The target is a ribosomal protein eL8/eL30/eS12/Gadd45 domain-containing protein.

Target sequence: MAKKKQVLEGISFKLPLAIKTGKYAVGYRQTLRLLRKNEVKYLVVAANFPSVLRKKLEYYSALLGDLPLTIYSGNNNELAKLCEFKHRASVVSILDEGEADLLGIQG

Starting antibody Fv, with heavy chain (HC) and light chain (LC) each numbered sequentially: VH: QVQLQQPGTELVNPGASLKMSCKTSGYTFIGFNIHWVKQTPGQGLEWIGAIIPLNGGTSYSQKFKGKATLTTDTSSSTAYMQLSSLTSEDSAVYYCARAKRGKLDYWGQGTSVTVSS VL: QIVLTQSPSSLAVSVGEKVTLSCKSSQSLYLSDLQKNILAWYQQKSGRSPKLLLHWASTRASGVPDRFTGSGSGTDFTLTISSVKAEDLAVYYCQQLDPEEPTFGGGTKLEIK

The predicted pose of the binder on its target:
């Protein structure tokens, strides 16, 4: 039996819910500012986010206690569409996941 | 009330293996990493490795690869370190410590290991 | 791998004196993106486990007295005890926090005359 509800429980479902019901920020420079303050709970990056900068975020995630980081399968245009943002988004920082259970994401 | 409890003393024979425990309490076990540190009496501290209880991931100092193996049992909130092929060079105090952002904020009392000569 | 060199190896001072302990790193520990130096200081009294004193090079851990201050950036770091008390008898260690392989300095033993 196909598990259509798995699609609804993935990052494509949970991220818009976290944005609607929680607290977030967009952009790499904003992400760095929030990392300095230890306010980031979850990171999402677009598939076309530059690998040099993604490696830096992975390093900072490890330094700050293995902060969760997910690479969204879509590019920065598709990530913005998913989140209903007005502009492209390469990095989304979640400060408060609201009603979403981002740490419960399967695979 | 964060606590890391370690056995106080272990006497072991050369060539044997030793698995020592680090039982934690007072915090959410999977929320923090556990680091292990060796101290030879009167000498400095040496980082052995770390384990991420959330997913079992490990990292080891180059010196201790093949010597130390780190595991956890999440159901008992306990971290373990196994030392293999013990020699007199392994006689030391071994600490476990909880890491908060890489900083070792709570330490166990240490396990004093003596490998008989 | 990053090597930390602490100096002096030991020293003895009188109560009330100012003490300066050095930790030098083989590589810069300053992360410009985070505006942080990834260095910690620990105090270890005889027979006890180490205790965290400072993190991010200069931020005191909870409960650590004001007389302990950290300074420096990049490769050169200093722990200063402004007026030593008898209870400060200990070995002091620095640690660099690179998550791939954190390393400790060799320690400085502080004795009270």

All structures and changes in binding described here are computed predictions, not measurements.

## Design 1: LC D33S

Q: Is LC D33S, in CDR-L1, predicted to be affinity-enhancing, affinity-reducing or neutral?

A: Strongly affinity-reducing, by prediction. The aspartate forms a salt bridge with target K56, hydrogen-bonds to target Y60 and, through its backbone, to R36, and rests against target L32 and Y60. With serine, no reliable complex emerges, plausibly because a short, uncharged side chain cannot pair with the lysine. The starting design remains the baseline.

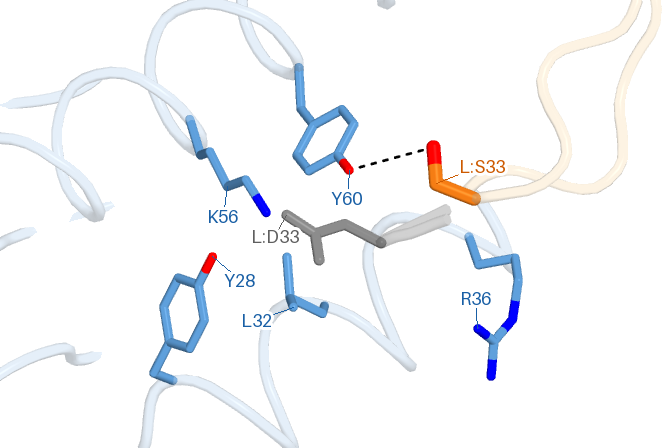
LC D33S, with the old side chain gray, the new one orange, and target residues including R36, K56 and Y60 blue. Throughout, dashed lines are the polar contacts of just the one model drawn; the text counts only contacts that most of the models share.

## Design 2: HC R101Q

Q: Does HC R101Q, in CDR-H3, cost us any predicted binding?

A: No, predicted binding improves. Arginine hydrogen-bonds to target N38 and packs against target N38 and L64. The shorter, neutral glutamine keeps the hydrogen bond and the L64 contact but adds nothing, so the contacts do not explain the gain. HC R101Q joins the baseline.

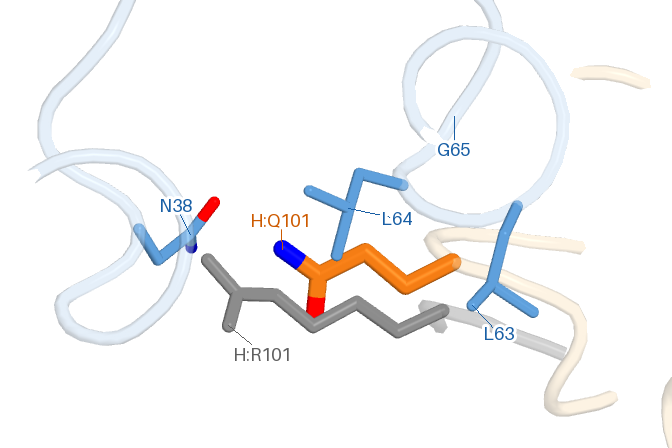
HC R101Q beside target N38, L63, L64 and G65.

## Design 3: LC P99D

Q: Is LC P99D, in CDR-L3, expected to bind worse than the baseline?

A: Yes, it is expected to be far worse. Proline lies against target Y59, A62 and L63, whereas the aspartate variant cannot be placed with confidence. This largely nonpolar patch probably suits a compact, rigid ring better than a charge. Proline stays.

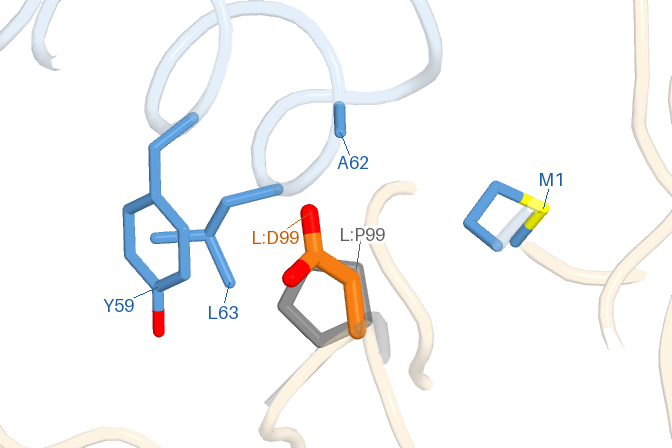
LC P99D, overlaid on the baseline pose, with target Y59, A62 and L63.

## Design 4: HC S59A + LC S32K + LC L97V

Q: HC S59A + LC S32K + LC L97V would impair recognition of the target. True?

A: True, modelled recognition is impaired. In CDR-H2, alanine loses the serine's faint contact with target M1. LC 32 in CDR-L1 and LC 97 in CDR-L3 only graze target R36 and L63, respectively, before and after. Such marginal contacts do not explain the loss, and none of the changes is kept.

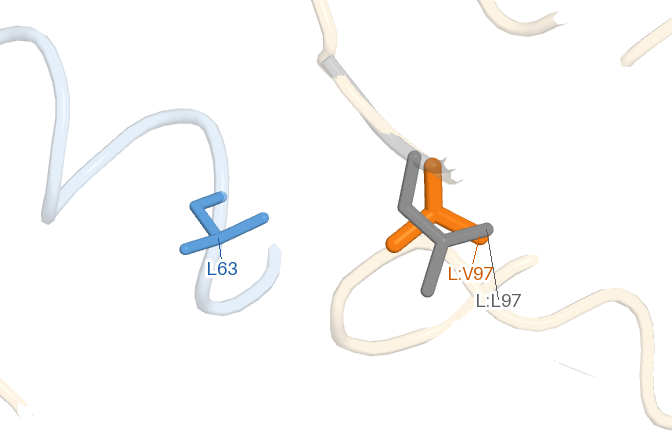
LC L97V next to target L63.

## Design 5: LC L31G

Q: How would you classify LC L31G: predicted to raise affinity, lower it or leave it alone?

A: It is predicted to lower affinity sharply. This CDR-L1 leucine leans on target Y59, and with glycine no dependable binding arrangement is found. Removing the side chain probably sacrifices hydrophobic contact and may loosen the loop. Leucine stays.

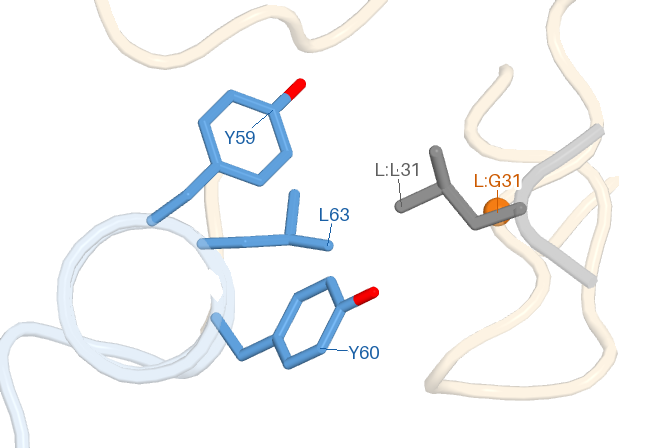
LC L31G, overlaid on the baseline pose, with target Y59, Y60 and L63.

## Design 6: HC N33L + LC D33V + LC P99A

Q: Is there a binding cost to HC N33L + LC D33V + LC P99A?

A: Yes, a large predicted one. In the baseline, HC N33 in CDR-H1 hydrogen-bonds to target D66, LC D33 pairs with target K56, and LC P99 meets target Y59, A62 and L63. The variant has no trustworthy pose. Leucine and valine cannot make those polar side-chain bonds, and alanine offers less surface, but the blame cannot be apportioned. The baseline stands.

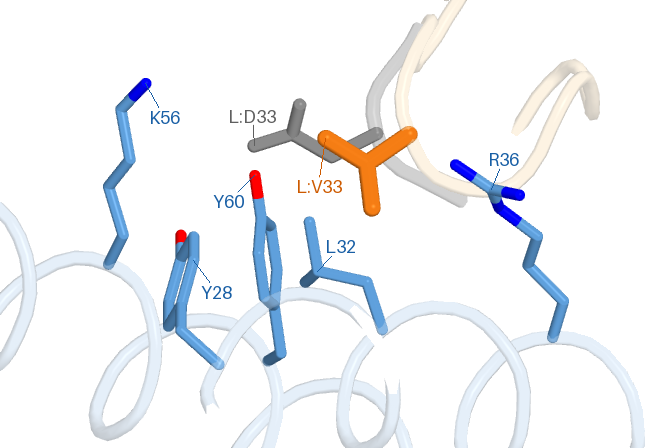
LC D33V, overlaid on the baseline pose, with target R36, K56 and Y60.

## Design 7: HC H35L + HC T58D + LC D98S

Q: Does HC H35L + HC T58D + LC D98S bind worse than the baseline in the model?

A: Yes, modelled binding is worse. HC 35 in CDR-H1 loses a glancing contact with target M1, HC 58 in CDR-H2 has no lasting contact either way, and LC 98 in CDR-L3 still brushes target Y59. HC G102 even gains a backbone hydrogen bond with target L63, so the contacts leave the decline unexplained. The changes are dropped.

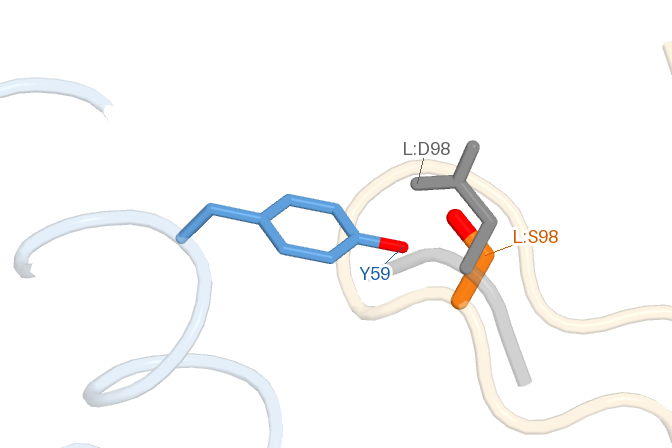
LC D98S beside target Y59.

## Design 8: LC P99Y

Q: LC P99Y would weaken recognition of the target. True?

A: True, predicted recognition is greatly weakened. Proline's fit against target Y59, A62 and L63 gives way to an uncertain pose. Since a bulky aromatic fares badly just as aspartate does, the site likely depends on proline's small shape or its restraint of the loop. Proline again stays.

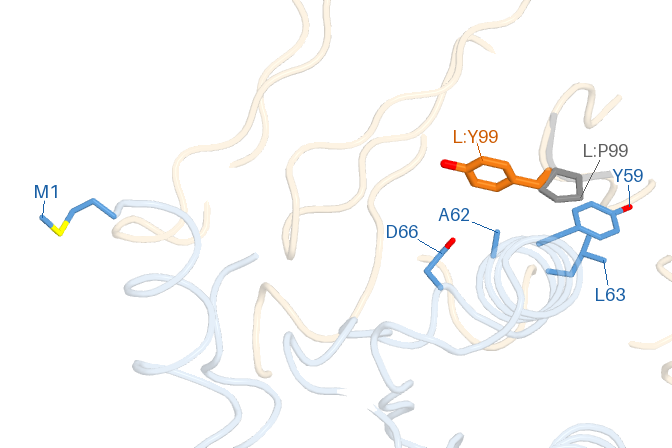
LC P99Y among target Y59, A62, L63 and D66.

## Design 9: HC A99L

Q: Is HC A99L, in CDR-H3, computed to be affinity-enhancing, affinity-reducing or neutral?

A: Affinity-enhancing, as computed. Alanine makes no consistent contact, while leucine reaches target L64 and G65, and the pose shifts. HC I30 now meets target L103, HC F32 meets target D66, and HC N33 forms a backbone hydrogen bond with target G65. In exchange, target D66 loses its hydrogen bond to HC N33 and its packing with HC I52, and HC Q101 stops packing against target L64.

Leucine probably fills space where the target helix turns into a loop, though the wider rearrangement may also contribute. HC A99L enters the baseline.

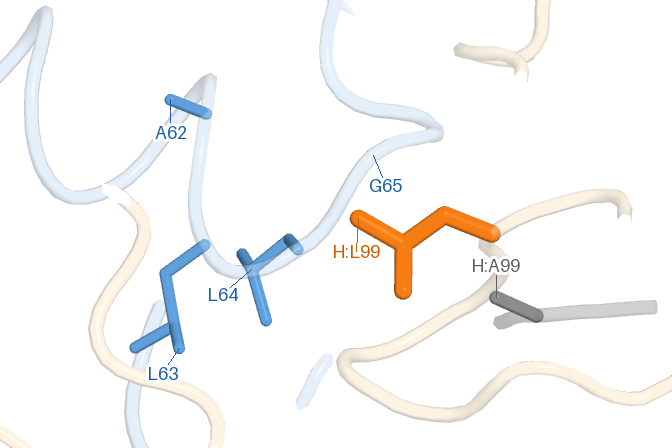
HC A99L with target A62, L63, L64 and G65.

## Design 10: HC L99V

Q: Does HC L99V cost us anything in binding?

A: Yes, predicted binding falls. Valine does not sustain leucine's contact with target L64 and G65. It is hydrophobic too, but shorter, which suggests that reach matters here. Leucine is retained.

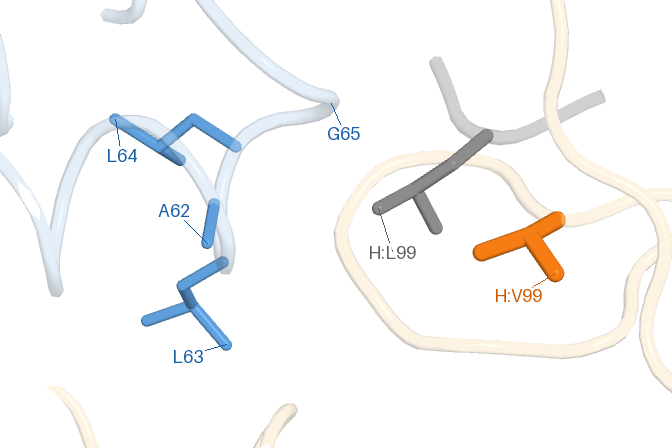
HC L99V with target A62, L63, L64 and G65.

## Design 11: HC L54F + HC K100R + LC Q35N

Q: Is HC L54F + HC K100R + LC Q35N a poorer predicted binder than the baseline?

A: No, it is predicted to be better. At HC 54 in CDR-H2, leucine touches target P68 and Q106, while phenylalanine settles against target Y42, P68 and L103, a nonpolar surface that should suit a ring. HC 100 in CDR-H3 contacts target D66 as either lysine or arginine. LC 35 in CDR-L1 lets go of target R36, and LC L31 picks up packing with target Y59 and Y60. This design alone cannot assign credit, and all three changes join the baseline.

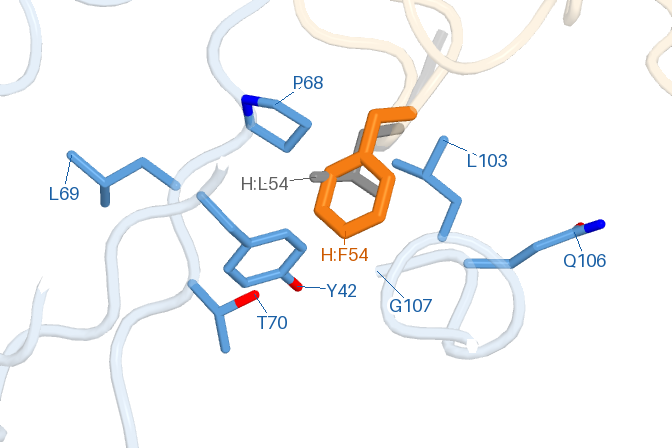
HC L54F with target Y42, P68, L103 and Q106.

## Design 12: HC Q101R

Q: Restoring arginine with HC Q101R would impair recognition. True?

A: Not true; predicted recognition stays about steady. Both residues engage target N38 and D66 and the backbone of target L64. Arginine trades a side-chain hydrogen bond to D66 for a salt bridge and reaches the backbone of target N38 and V40, while LC D98 gains a hydrogen bond to target Y59. Glutamine's earlier advantage thus seems to depend on its surroundings. The baseline keeps glutamine.

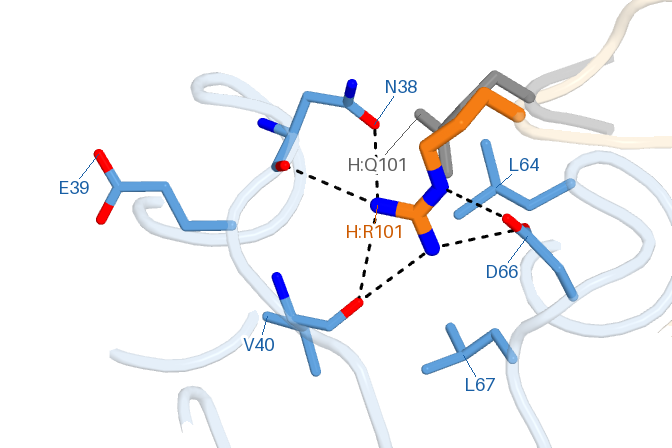
HC Q101R with target N38, V40, L64 and D66.

## Design 13: HC R100K

Q: Would you class HC R100K as affinity-enhancing, affinity-reducing or neutral?

A: Roughly neutral, by prediction. Arginine rests on target D66, whereas lysine only skims target L64 and D66, and LC D98 again gains a hydrogen bond to target Y59. Either positive side chain appears acceptable near the target's aspartate. Arginine stays.

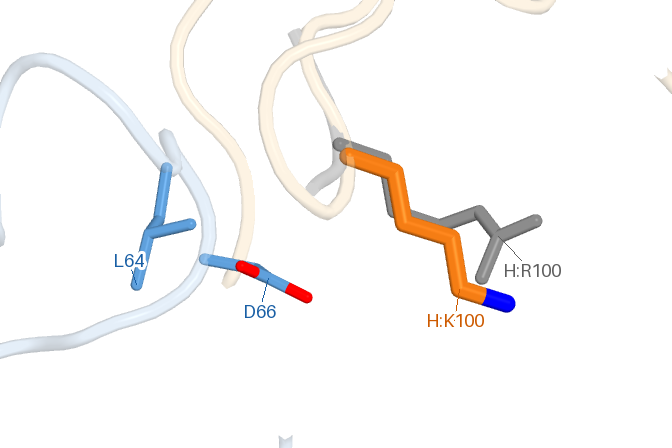
HC R100K beside target L64 and D66.

## Design 14: LC N35Q

Q: Do we give up any binding with LC N35Q?

A: No, predicted binding roughly holds. The longer glutamine recovers the contact with target R36 that asparagine lacks, and LC D98 hydrogen-bonds to target Y59. The baseline keeps asparagine. Since undoing either HC K100R or LC Q35N matters little, HC L54F is the likeliest source of the gain in design 11.

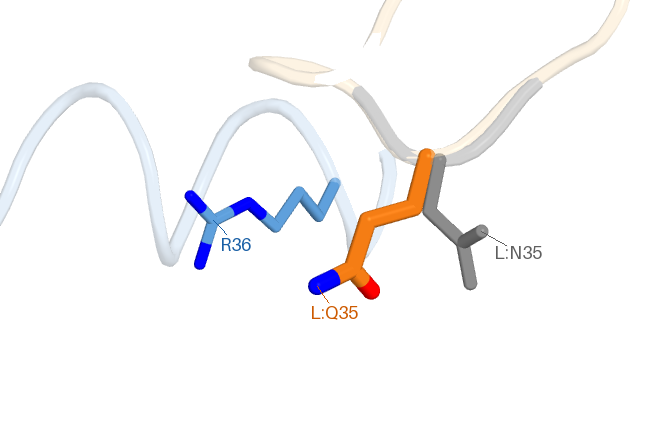
LC N35Q beside target R36.

## Design 15: HC F32H

Q: Is HC F32H, in CDR-H1, worse at binding than the baseline?

A: No, it is computed to be about equivalent. Either ring lies against target D66, although with histidine LC L31 loses its packing with target Y60. A flat ring may be enough here, even a more polar one. Phenylalanine is kept.

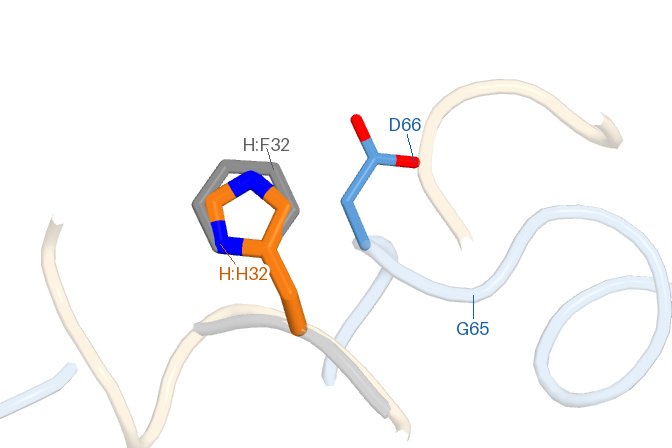
HC F32H with target G65 and D66.

## Design 16: HC T28V + HC L99Y + LC D33Y

Q: HC T28V + HC L99Y + LC D33Y would harm recognition of the target. True?

A: True, predicted recognition suffers severely. In the baseline, HC T28 in CDR-H1 grazes target L103, HC L99 fits against target L64 and G65, and LC D33 bonds with target R36, K56 and Y60. The variant yields no convincing complex. Tyrosine removes the charge at LC 33 and may crowd either site, but the effects cannot be separated. The baseline is unchanged.

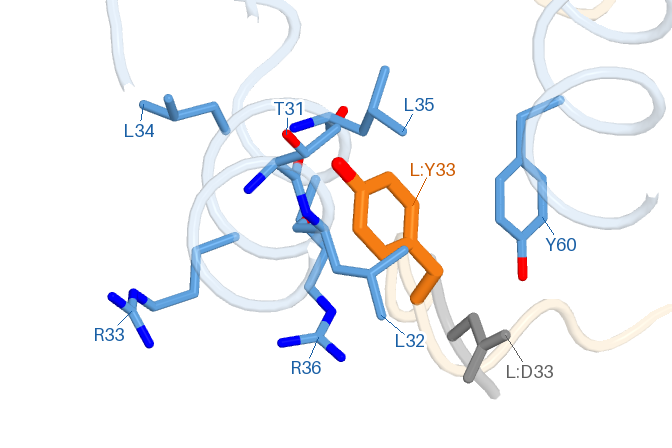
LC D33Y, overlaid on the baseline pose, with target L32, L35, R36 and Y60.

## What the predictions favor

The best design carries HC L54F + HC A99L + HC K100R + HC R101Q + LC Q35N. It is predicted to bind far better than the start, with a confidently modelled interface.

Final sequence: VH: QVQLQQPGTELVNPGASLKMSCKTSGYTFIGFNIHWVKQTPGQGLEWIGAIIPFNGGTSYSQKFKGKATLTTDTSSSTAYMQLSSLTSEDSAVYYCARLRQGKLDYWGQGTSVTVSS VL: QIVLTQSPSSLAVSVGEKVTLSCKSSQSLYLSDLNKNILAWYQQKSGRSPKLLLHWASTRASGVPDRFTGSGSGTDFTLTISSVKAEDLAVYYCQQLDPEEPTFGGGTKLEIK

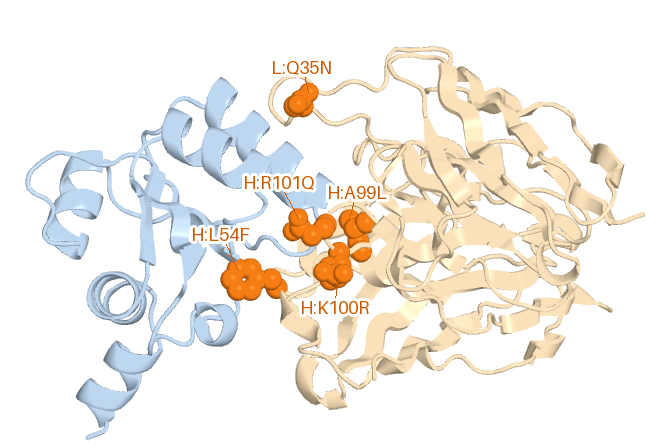
The whole final complex, with the target pale blue, the binder pale orange and side chains that differ from the start as orange spheres.

Along the target helix from K56 to L64, the predictions favor an aspartate at LC 33 to meet target K56 and Y60, a hydrophobic leucine at LC 31, and a compact proline at LC 99. LC L34, I38 and W56 add nonpolar packing, though no design varies them.

Around the adjoining target loop, they favor leucine's reach at HC 99 and, probably, an aromatic ring at HC 54 against target Y42, P68 and L103. HC N33, Q101 and G102 hold target G65 and L64 through backbone hydrogen bonds. There is latitude for glutamine or arginine at HC 101, lysine or arginine at HC 100, phenylalanine or histidine at HC 32, and either amide at LC 35.

The predictions argue against removing the charge at LC 33, stripping the side chain from LC 31, replacing the proline at LC 99, or shortening the leucine at HC 99.